The target was DNA-directed RNA polymerase subunit omega from Planctomycetota.

Target sequence: MNYKSLDTLINQVGGPLRLTTLIISRARQLTKKAEPYIETEIDDPVEIAFAELMQNKIMLNDEEKK

Starting antibody Fv, with heavy (HC) and light (LC) chains each numbered sequentially: VH: QVQLVQSGAEVKKPGSSVKVSCKASGGTYSNLAISWVRQAPGQGLEWMGWIILKRGTTNYAQKFQGRVIITADESSNTAYMELNSLKSEDTAVYYCAKMEQKAIDSFIVIFEPLLDIWGQGTMVTVSS VL: DIVLTQTPLSLPVSLGDQASISCRSSQSVVKYAGDPLLHWYLQKPGQSPKLLIYKASNRASGVPDRFSGSGSGTDFTLKISRVEAEDLGVYFCSQDDEYNRQTFGAGTKLELK

Predicted structure:
């Protein structure tokens, strides 16, 4: 797992707890065989979730920002 | 219904800069993202870059890297595109367009750069 | 950089004709969940572009079923089964890469003979 841009990802998502929620929720979906939103040979669900975020494919659903 | 309204036409001299605004109004937004595309007279479409307003995340086309600055004011749902060191070949209509977002569940939104809502365009003319 | 090559650049038609527009990518178009990220826009004279077909074959809201898209890999096609006057204009294909960077084809002008 590459963590070089962790601070960047925390800022992108809006906080460390928000990042944790996003990654865990997405990794759980991928573990249940959800299809990745990146083309990858990576098998690890957590690494896939980070890659999806790094490529701006996913973000946390922020329904309260209406 | 979301609408994008852009600032008015501008006439600029070579070497100067232009800053075009794009305000989203109407409808309800979460995670607004705006793409900028230009079209020289009689020519095709050319992507310049996009911004996700909430966190200011940007991505620029390589051709414009170093000359374009895309910014946002989330509080007013407004994106800005600034193009520096203008040349006559920068004469074009500059469009903003809203990028599509889709919630896949209660926690995760996917980001799809489909441009389904376009602003009216802003003519920028660069002449001496 | 990826290049999208549209053919033909100009397509003269009579109303009622079938029209076919090709978009060829210099590299295989990225797919997500089985869907190629290749889209078609129509720009009518004096208007902003409008989304017509997304992910190769899906019609955008309000687009008549006489429009259809197909293709995979590097070769994509937009077809109009019976051209109407409102269909005239310039058609652009576009693709998104793995970082959501966009590329447009040069356009195909659909015009009356």
């Amino acid at each position: 797992m590459n963590y070089k841009s962790l601070d960047t990802l925390i800022n992108q998502v809006g906080g460390p707890l928000r990042l944790t929620t996003l990654i865990i929720s997405r990794a759980r979906q991928l573990t249940k065989k959800a299809e990745p939103y990146i083309e990858t040979e990576i098998d690890d669900p957590v690494e896939i979730a980070f890659a999806e975020l790094m490529q701006n494919k996913i973000m946390l659903n922020d329904e309260e920002k209406k | 219904q979301v609408q994008l309204v852009q600032s008015g036409a501008e006439v600029k001299k070579p070497g100067s800069s232009v800053k075009v605004s794009c305000k989203a109004s109407g409808g309800t937004y979460s995670n607004l993202a705006i793409s900028w595309v230009r079209q020289a007279p009689g020519q095709g479409l050319e992507w310049m870059g996009w911004i996700i307003l909430k966190r200011g995340t940007t991505n620029y086309a390589q051709k414009f890297q170093g000359r374009v600055i895309i910014t946002a004011d989330e509080s007013s749902n407004t994106a800005y595109m600034e193009l520096n060191s203008l040349k006559s070949e920068d004469t074009a209509v500059y469009y903003c367009a809203k990028m599509e977002q889709k919630a896949i569940d209660s926690f995760i939104v996917i980001f799809e750069p489909l441009l389904d809502i376009w602003g009216q365009g802003t003519m920028v003319t660069v002449s001496s | 950089d990826i290049v999208l090559t549209q053919t033909p650049l100009s397509l003269p038609v009579s109303l009622g004709d079938q029209a076919s527009i090709s978009c060829r990518s210099s590299q295989s178009v990225v797919k997500y969940a089985g869907d190629p990220l290749l889209h078609w826009y129509l720009q009518k004279p004096g208007q902003s572009p409008k989304l017509l077909i997304y992910k190769a074959s899906n019609r955008a809201s309000g687009v008549p079923d006489r429009f259809s898209g197909s293709g995979s890999g590097t070769d994509f096609t937009l077809k109009i089964s019976r051209v109407e006057a409102e269909d005239l204009g310039v058609y652009f294909c576009s693709q998104d890469d793995e970082y959501n960077r966009q590329t447009f084809g040069a356009g195909t002008k659909l015009e009356l003979k």

All structures and binding outcomes here were computed predictions, not measurements.

## Variant 1

The variant with HC S106G/I108Y/V109L and LC N100P was predicted to perform worse than the starting design, which remained the incumbent. HC I108 had rested against target L22, R26 and I58, HC V109 had paired its backbone with target M59, and LC N100 had hydrogen-bonded to target N56 and K57. No reliable complex emerged. Tyrosine may have been too bulky, and proline could donate no hydrogen bond, but neither was tested alone.

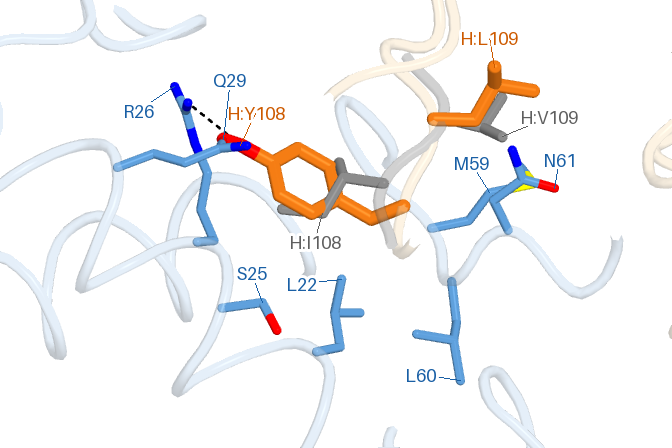
HC I108Y/V109L near target L22, R26 and M59, with old side chains gray, new ones orange and target residues blue. Dashes in these pictures mark polar contacts in a single prediction; the text follows the consensus of the predictions, so the two can differ.

## Variant 2

Carrying HC Y29I and LC N100D, the binder was expected to attach about as firmly as the incumbent. HC position 29 made no lasting target contact either way. LC D100 exchanged hydrogen bonds to target N56 and K57 for a salt bridge with that lysine, plausibly an even trade. Neither replacement was kept.

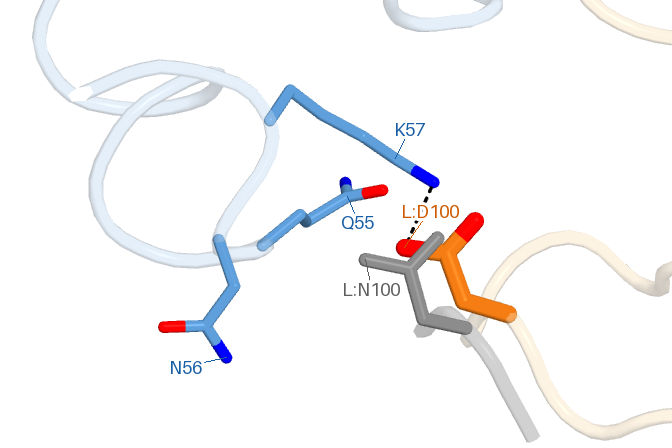
LC N100D beside target Q55, N56 and K57.

## Variant 3

Given HC I108V, the binder was predicted to bind better, and it became the incumbent. Valine, one carbon smaller, preserved this CDR-H3 position's contacts with target L22, R26 and I58 and added target S25. Nearby, HC I104 settled against target Q29. The shorter branched side chain probably fitted more comfortably between the target's helix and strand.

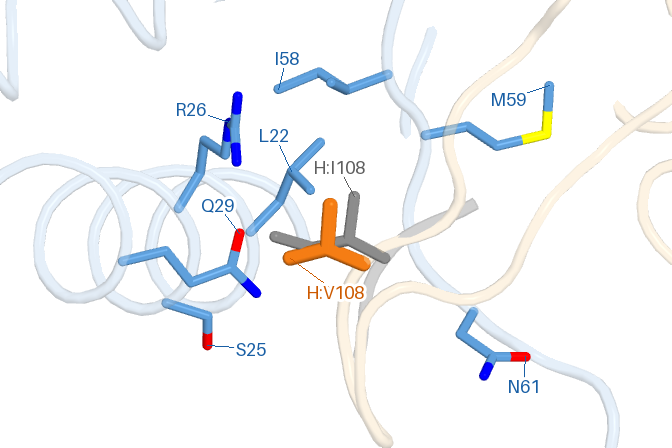
HC I108V among target L22, S25, R26 and I58.

## Variant 4

When we introduced HC I104L and LC K31L, we saw tighter predicted binding, and both were carried forward. HC position 104 moved from target Q29 to Y37, whose ring offered leucine a nonpolar surface. LC L31 kept the backbone hydrogen bond to target E39 and also leaned against that residue. Either change could have supplied the gain.

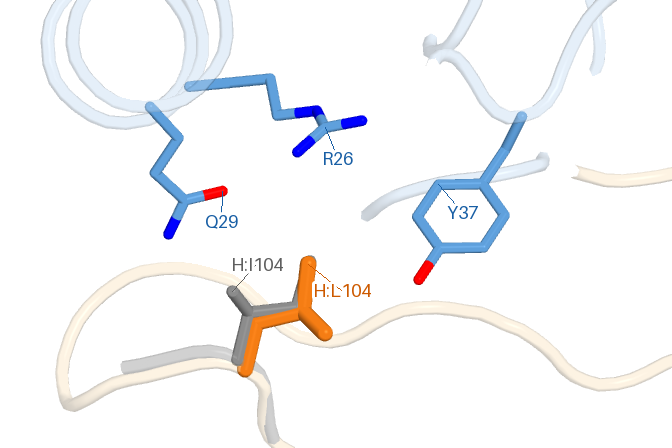
HC I104L near target R26, Q29 and Y37.

## Variant 5

The variant with HC T57I and LC L31K performed on par with the incumbent in the prediction and was not adopted. HC T57 had only grazed target N56, whereas isoleucine lay against target Q12. The restored LC lysine lost the hydrogen bond and packing with target E39. A gain in one loop may have offset a loss in the other.

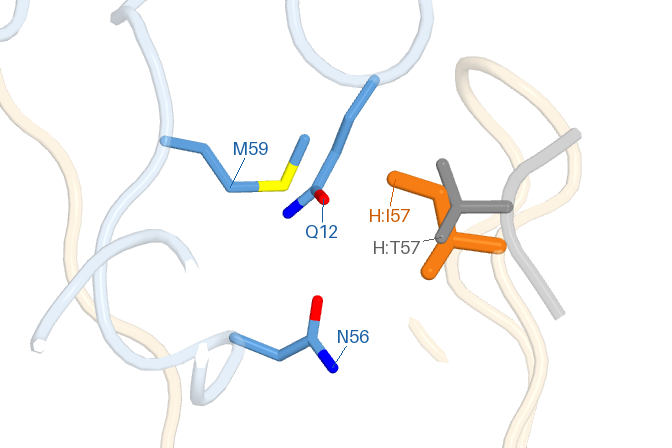
HC T57I near target Q12, N56 and M59.

## Variant 6

Carrying HC T57P/D105E, the binder was expected to attach far less firmly, so the incumbent stood. HC T57 had offered little contact, but HC D105 had hydrogen-bonded to target Q29 and, through its backbone, to target N61. The new complex could not be modelled with confidence. Glutamate's extra length may have spoiled that geometry, or proline may have distorted CDR-H2.

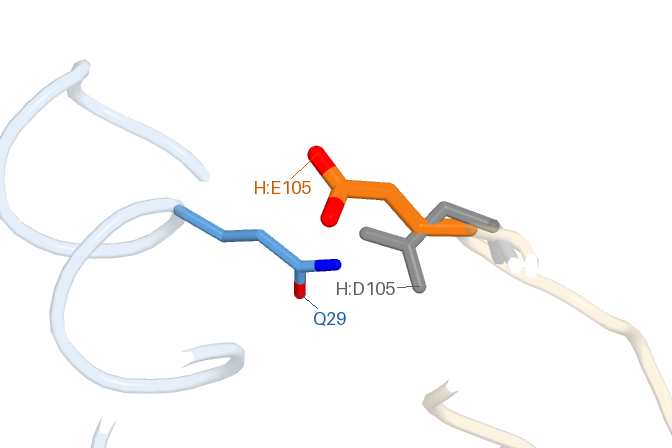
HC D105E beside target Q29.

## Variant 7

Given HC L104F/D105S, the binder was predicted to bind much worse, and both replacements were dropped. No dependable structure showed what became of the HC L104 contact with target Y37 or the HC D105 bonds to target Q29 and N61. This second setback involving HC D105 suggested that aspartate's length and charge mattered together, although another replacement accompanied it each time.

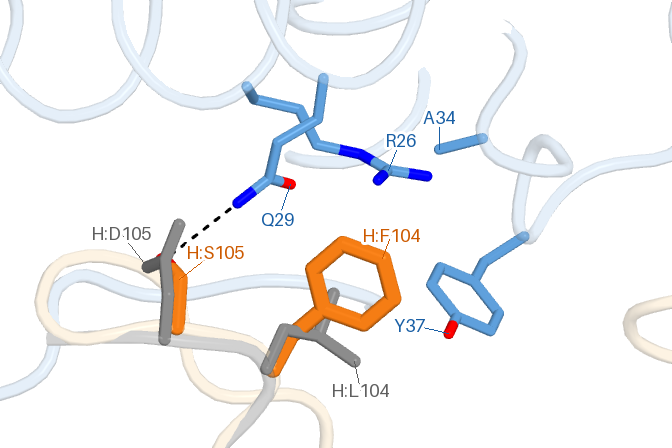
HC L104F/D105S near target Q29, A34 and Y37.

## Variant 8

When we introduced HC N31L and LC L31S, predicted binding loosened, and the incumbent stayed. HC position 31 lay against target M59 before and after, but LC S31 lost hold of target E39. LC Y32 slid from target Y37 to neighboring residues, while HC V109 and F111 lost packing with target M59 and K57, respectively. The small serine may have left CDR-L1 less well seated.

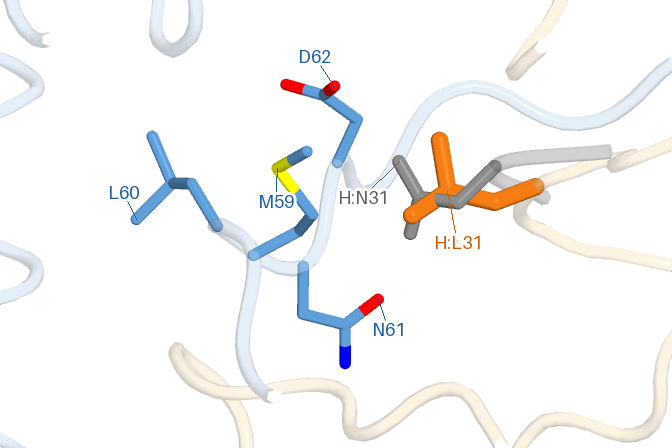
HC N31L near target M59, N61 and D62.

## Variant 9

The HC S106N variant was predicted to perform about as well as the incumbent and was not kept. Both serine and asparagine merely brushed target N61, and a new contact between LC E98 and target Q55 brought no evident benefit. Exchanging these small polar side chains apparently mattered little.

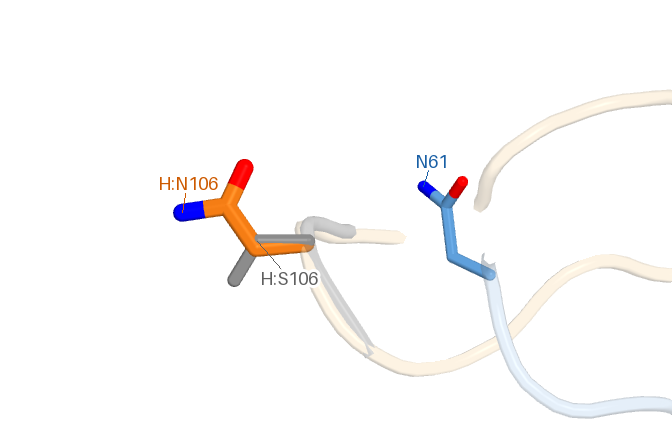
HC S106N beside target N61.

## Variant 10

Carrying HC V109R/I110F, the binder was expected to attach far less firmly, leaving the incumbent in place. HC V109 had paired backbones with target M59 and nestled against target M59 and N61, while HC I110 met target Y37. The variant had no convincing bound arrangement. Both original residues were beta-branched and suited to an extended strand, so larger replacements may have disrupted the pairing.

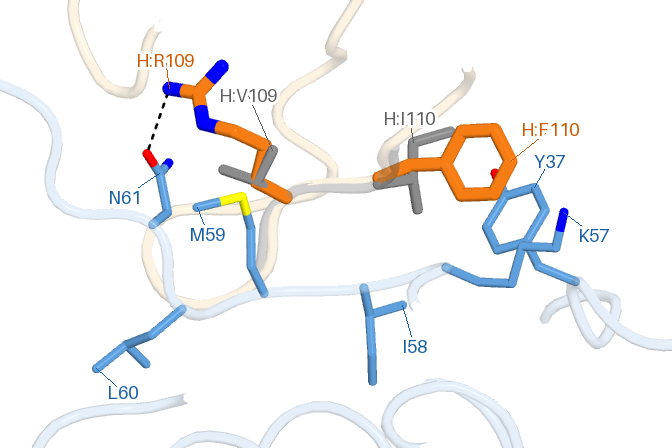
HC V109R/I110F near target Y37, M59 and N61.

## Variant 11

Given HC S106Y and LC A33G, the binder was predicted to bind better and took over as incumbent. HC position 106 went from a glancing contact with target N61 to a backbone hydrogen bond. LC G33 gave up alanine's contact with target Y37 and bonded backbone to backbone with target P36, perhaps helped by glycine's flexibility. HC R55 also bonded to the target Q12 backbone, though some packing on target K57 and E39 was lost. The benefit may have come from backbone placement.

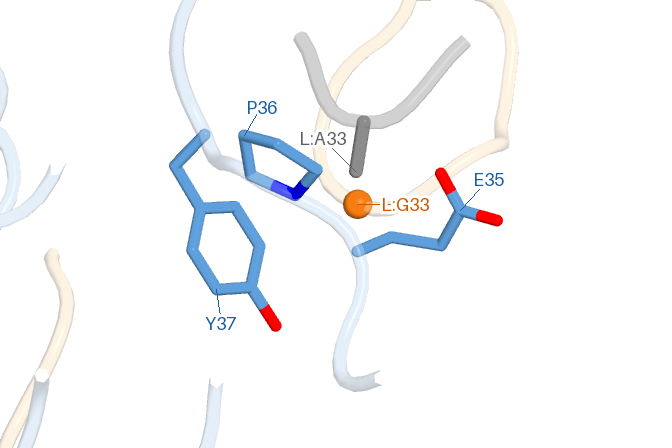
LC A33G beside target E35, P36 and Y37.

## Variant 12

When we introduced HC Y106K/F107Y/V108L and LC G34L, predicted binding became much looser, and none was retained. HC Y106 and F107 had made backbone bonds to target N61, and HC F107 and V108 had covered the target helix around S25. LC G34 had scarcely reached target E35. Crowding against the helix was plausible, but there was no trustworthy structure to confirm it.

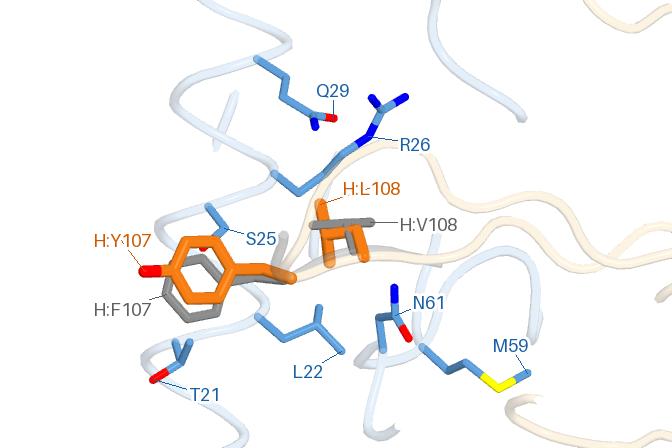
HC F107Y/V108L near target T21, L22, S25 and R26.

## Variant 13

The variant with HC V108I and LC E98D was predicted to perform far worse than the incumbent and was discarded. Isoleucine touched the same target residues as valine, and LC D98 kept the backbone bond to target K57. LC G33 lost its bond to target P36, while other contacts appeared elsewhere. The direction agreed with variant 3, but the contacts did not explain so large a drop.

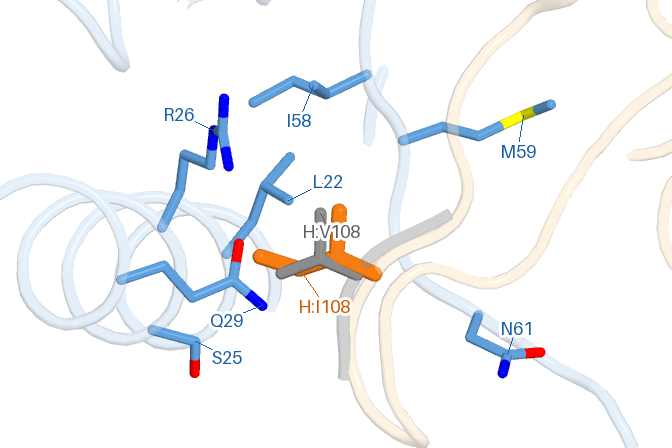
HC V108I among target L22, S25, R26 and I58.

## Variant 14

Carrying HC V108K/V109Y and LC Y32M/G34Y, the binder was expected to attach much less firmly, and the incumbent held. Its placement on the target was uncertain. Lysine would have put a positive charge where HC V108 met target L22 and R26, and the new tyrosines added bulk near target N61 and E35. Methionine removed the LC ring that had rested on target Y37 and K57. Any of these could have hurt.

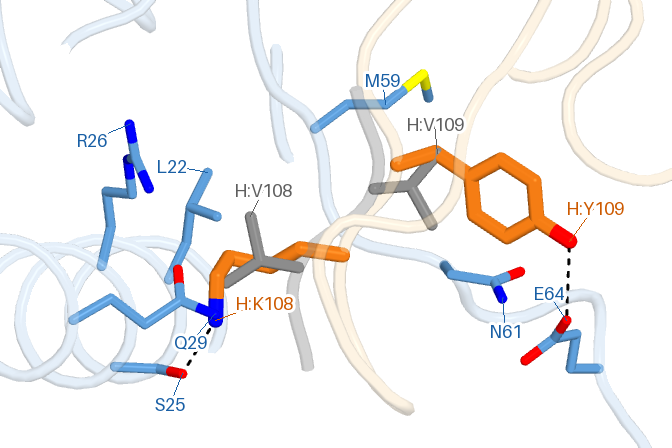
HC V108K/V109Y near target L22, R26, M59 and N61.

## Variant 15

Given HC T57V/I110V/F111Y and LC D35T, the binder was predicted to bind better, and all four were carried forward. HC V57 reached target Q12, as isoleucine had earlier. HC V110 stayed on target Y37, HC Y111 preserved the contacts with target K57 and M59, and LC position 35 still made no lasting contact. Elsewhere, HC N31 traded packing on target M59 for hydrogen bonds to target N61 and D62, while HC K54 went from a salt bridge to packing with target D62. No single replacement could be credited.

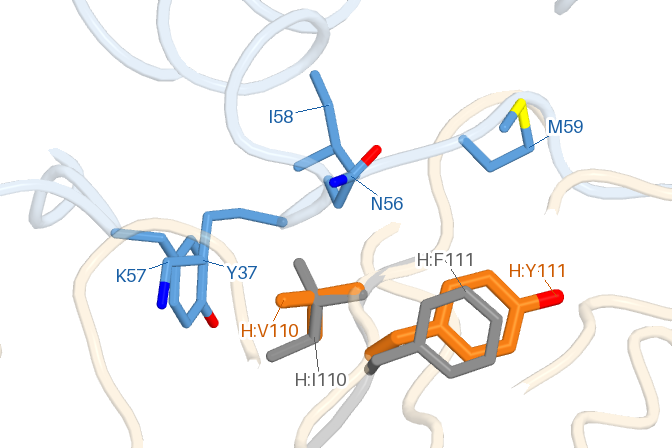
HC I110V/F111Y near target Y37, K57 and M59.

## Variant 16

When we introduced HC L104Y/Y106L, we saw far looser predicted binding, so the incumbent remained. HC Y104 reached target Q29 and A34 as well as Y37, but HC L106 lost the backbone bond to target N61. HC V109 also lost its packing on target M59, and LC Y32 its hydrogen bond to target Y37. Broader contact at one position apparently could not make up for these losses.

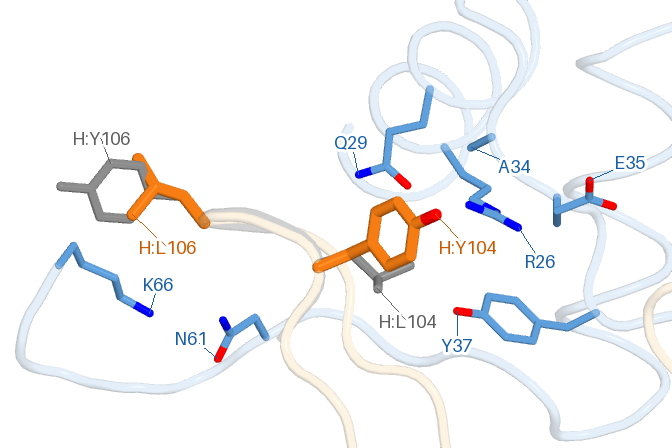
HC L104Y/Y106L near target Q29, A34, Y37 and N61.

## Variant 17

The HC T28S/S30G variant was predicted to outperform the incumbent and replaced it. In CDR-H1, HC S28 exchanged threonine's packing on target E64 for a hydrogen bond to target E63. HC G30 bonded to the same glutamate through its backbone, where serine had only skimmed the loop. HC R55 gained a salt bridge with target D62, a bond to the target V13 backbone and contact with target M59. Smaller residues may have let this acidic loop settle closer.

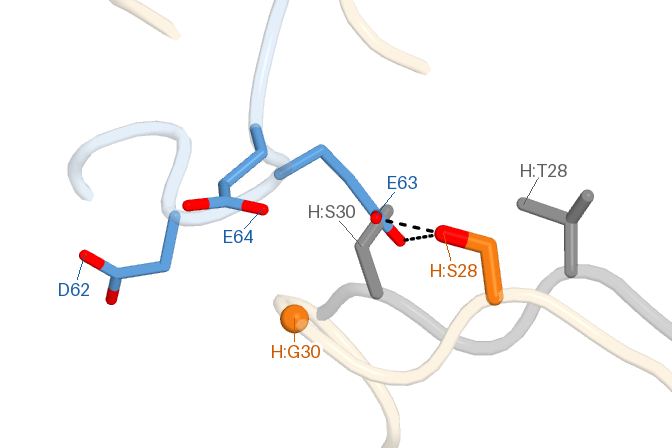
HC T28S/S30G beside target D62, E63 and E64.

## Variant 18

Carrying HC S28N/F107M and LC Y32W/N100T, the binder was expected to attach far less firmly, and none of these was kept. HC positions 28 and 30 lost their hydrogen bonds to target E63, and HC R55 its bond to target V13. HC M107 kept phenylalanine's contacts and added target L60. LC W32 shifted a hydrogen bond from target Y37 to P36, and LC T100 from target N56 to Q55. The disturbed polar contacts offered a possible explanation.

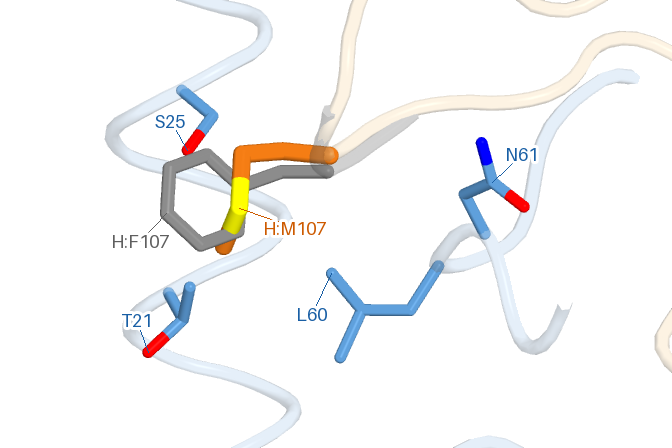
HC F107M near target T21, S25, L60 and N61.

## What the predictions favored

Variant 17 was the best overall, with far better predicted binding than the start. It carried HC T28S/S30G/T57V/I104L/S106Y/I108V/I110V/F111Y and LC K31L/A33G/D35T.

Final sequence: VH: QVQLVQSGAEVKKPGSSVKVSCKASGGSYGNLAISWVRQAPGQGLEWMGWIILKRGVTNYAQKFQGRVIITADESSNTAYMELNSLKSEDTAVYYCAKMEQKALDYFVVVYEPLLDIWGQGTMVTVSS VL: DIVLTQTPLSLPVSLGDQASISCRSSQSVVLYGGTPLLHWYLQKPGQSPKLLIYKASNRASGVPDRFSGSGSGTDFTLKISRVEAEDLGVYFCSQDDEYNRQTFGAGTKLELK

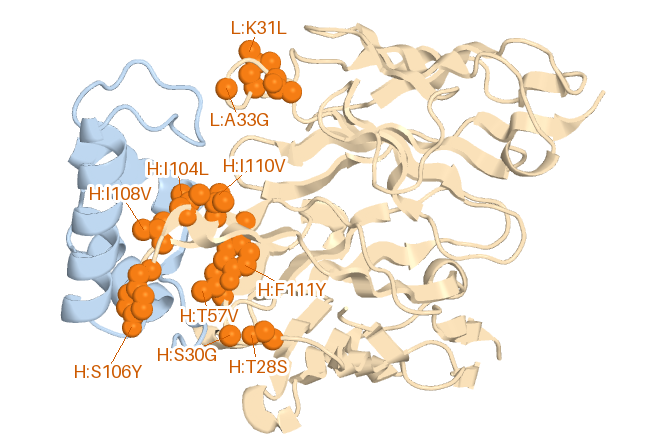
The final complex, with the target pale blue, the binder pale orange and side chains that differ from the start as orange spheres.

The predictions favored a CDR-H3 that paired the backbones of HC F107, V109 and Y111 with target N61, M59 and K57. The clearest side-chain preference was for compact, nonpolar valine at HC 108, the only improvement isolated by a single replacement. Around it, the favored design kept aspartate at HC 105 for target Q29, phenylalanine at HC 107 against the helix, and valine at HC 109 along the strand.

Target Y37 was best met by aliphatic HC L104 and V110 together with aromatic LC Y32, and target N56 and K57 by polar LC N100. Grouped replacements also supported small residues at HC 28 and 30 near target E63, glycine at LC 33, tyrosine at HC 106, and modest nonpolar side chains at HC 57 and LC 31. With the same caution about grouped changes, the predictions argued against replacing HC D105, putting an aromatic ring at HC 104, or adding bulk or positive charge at HC 108 and 109.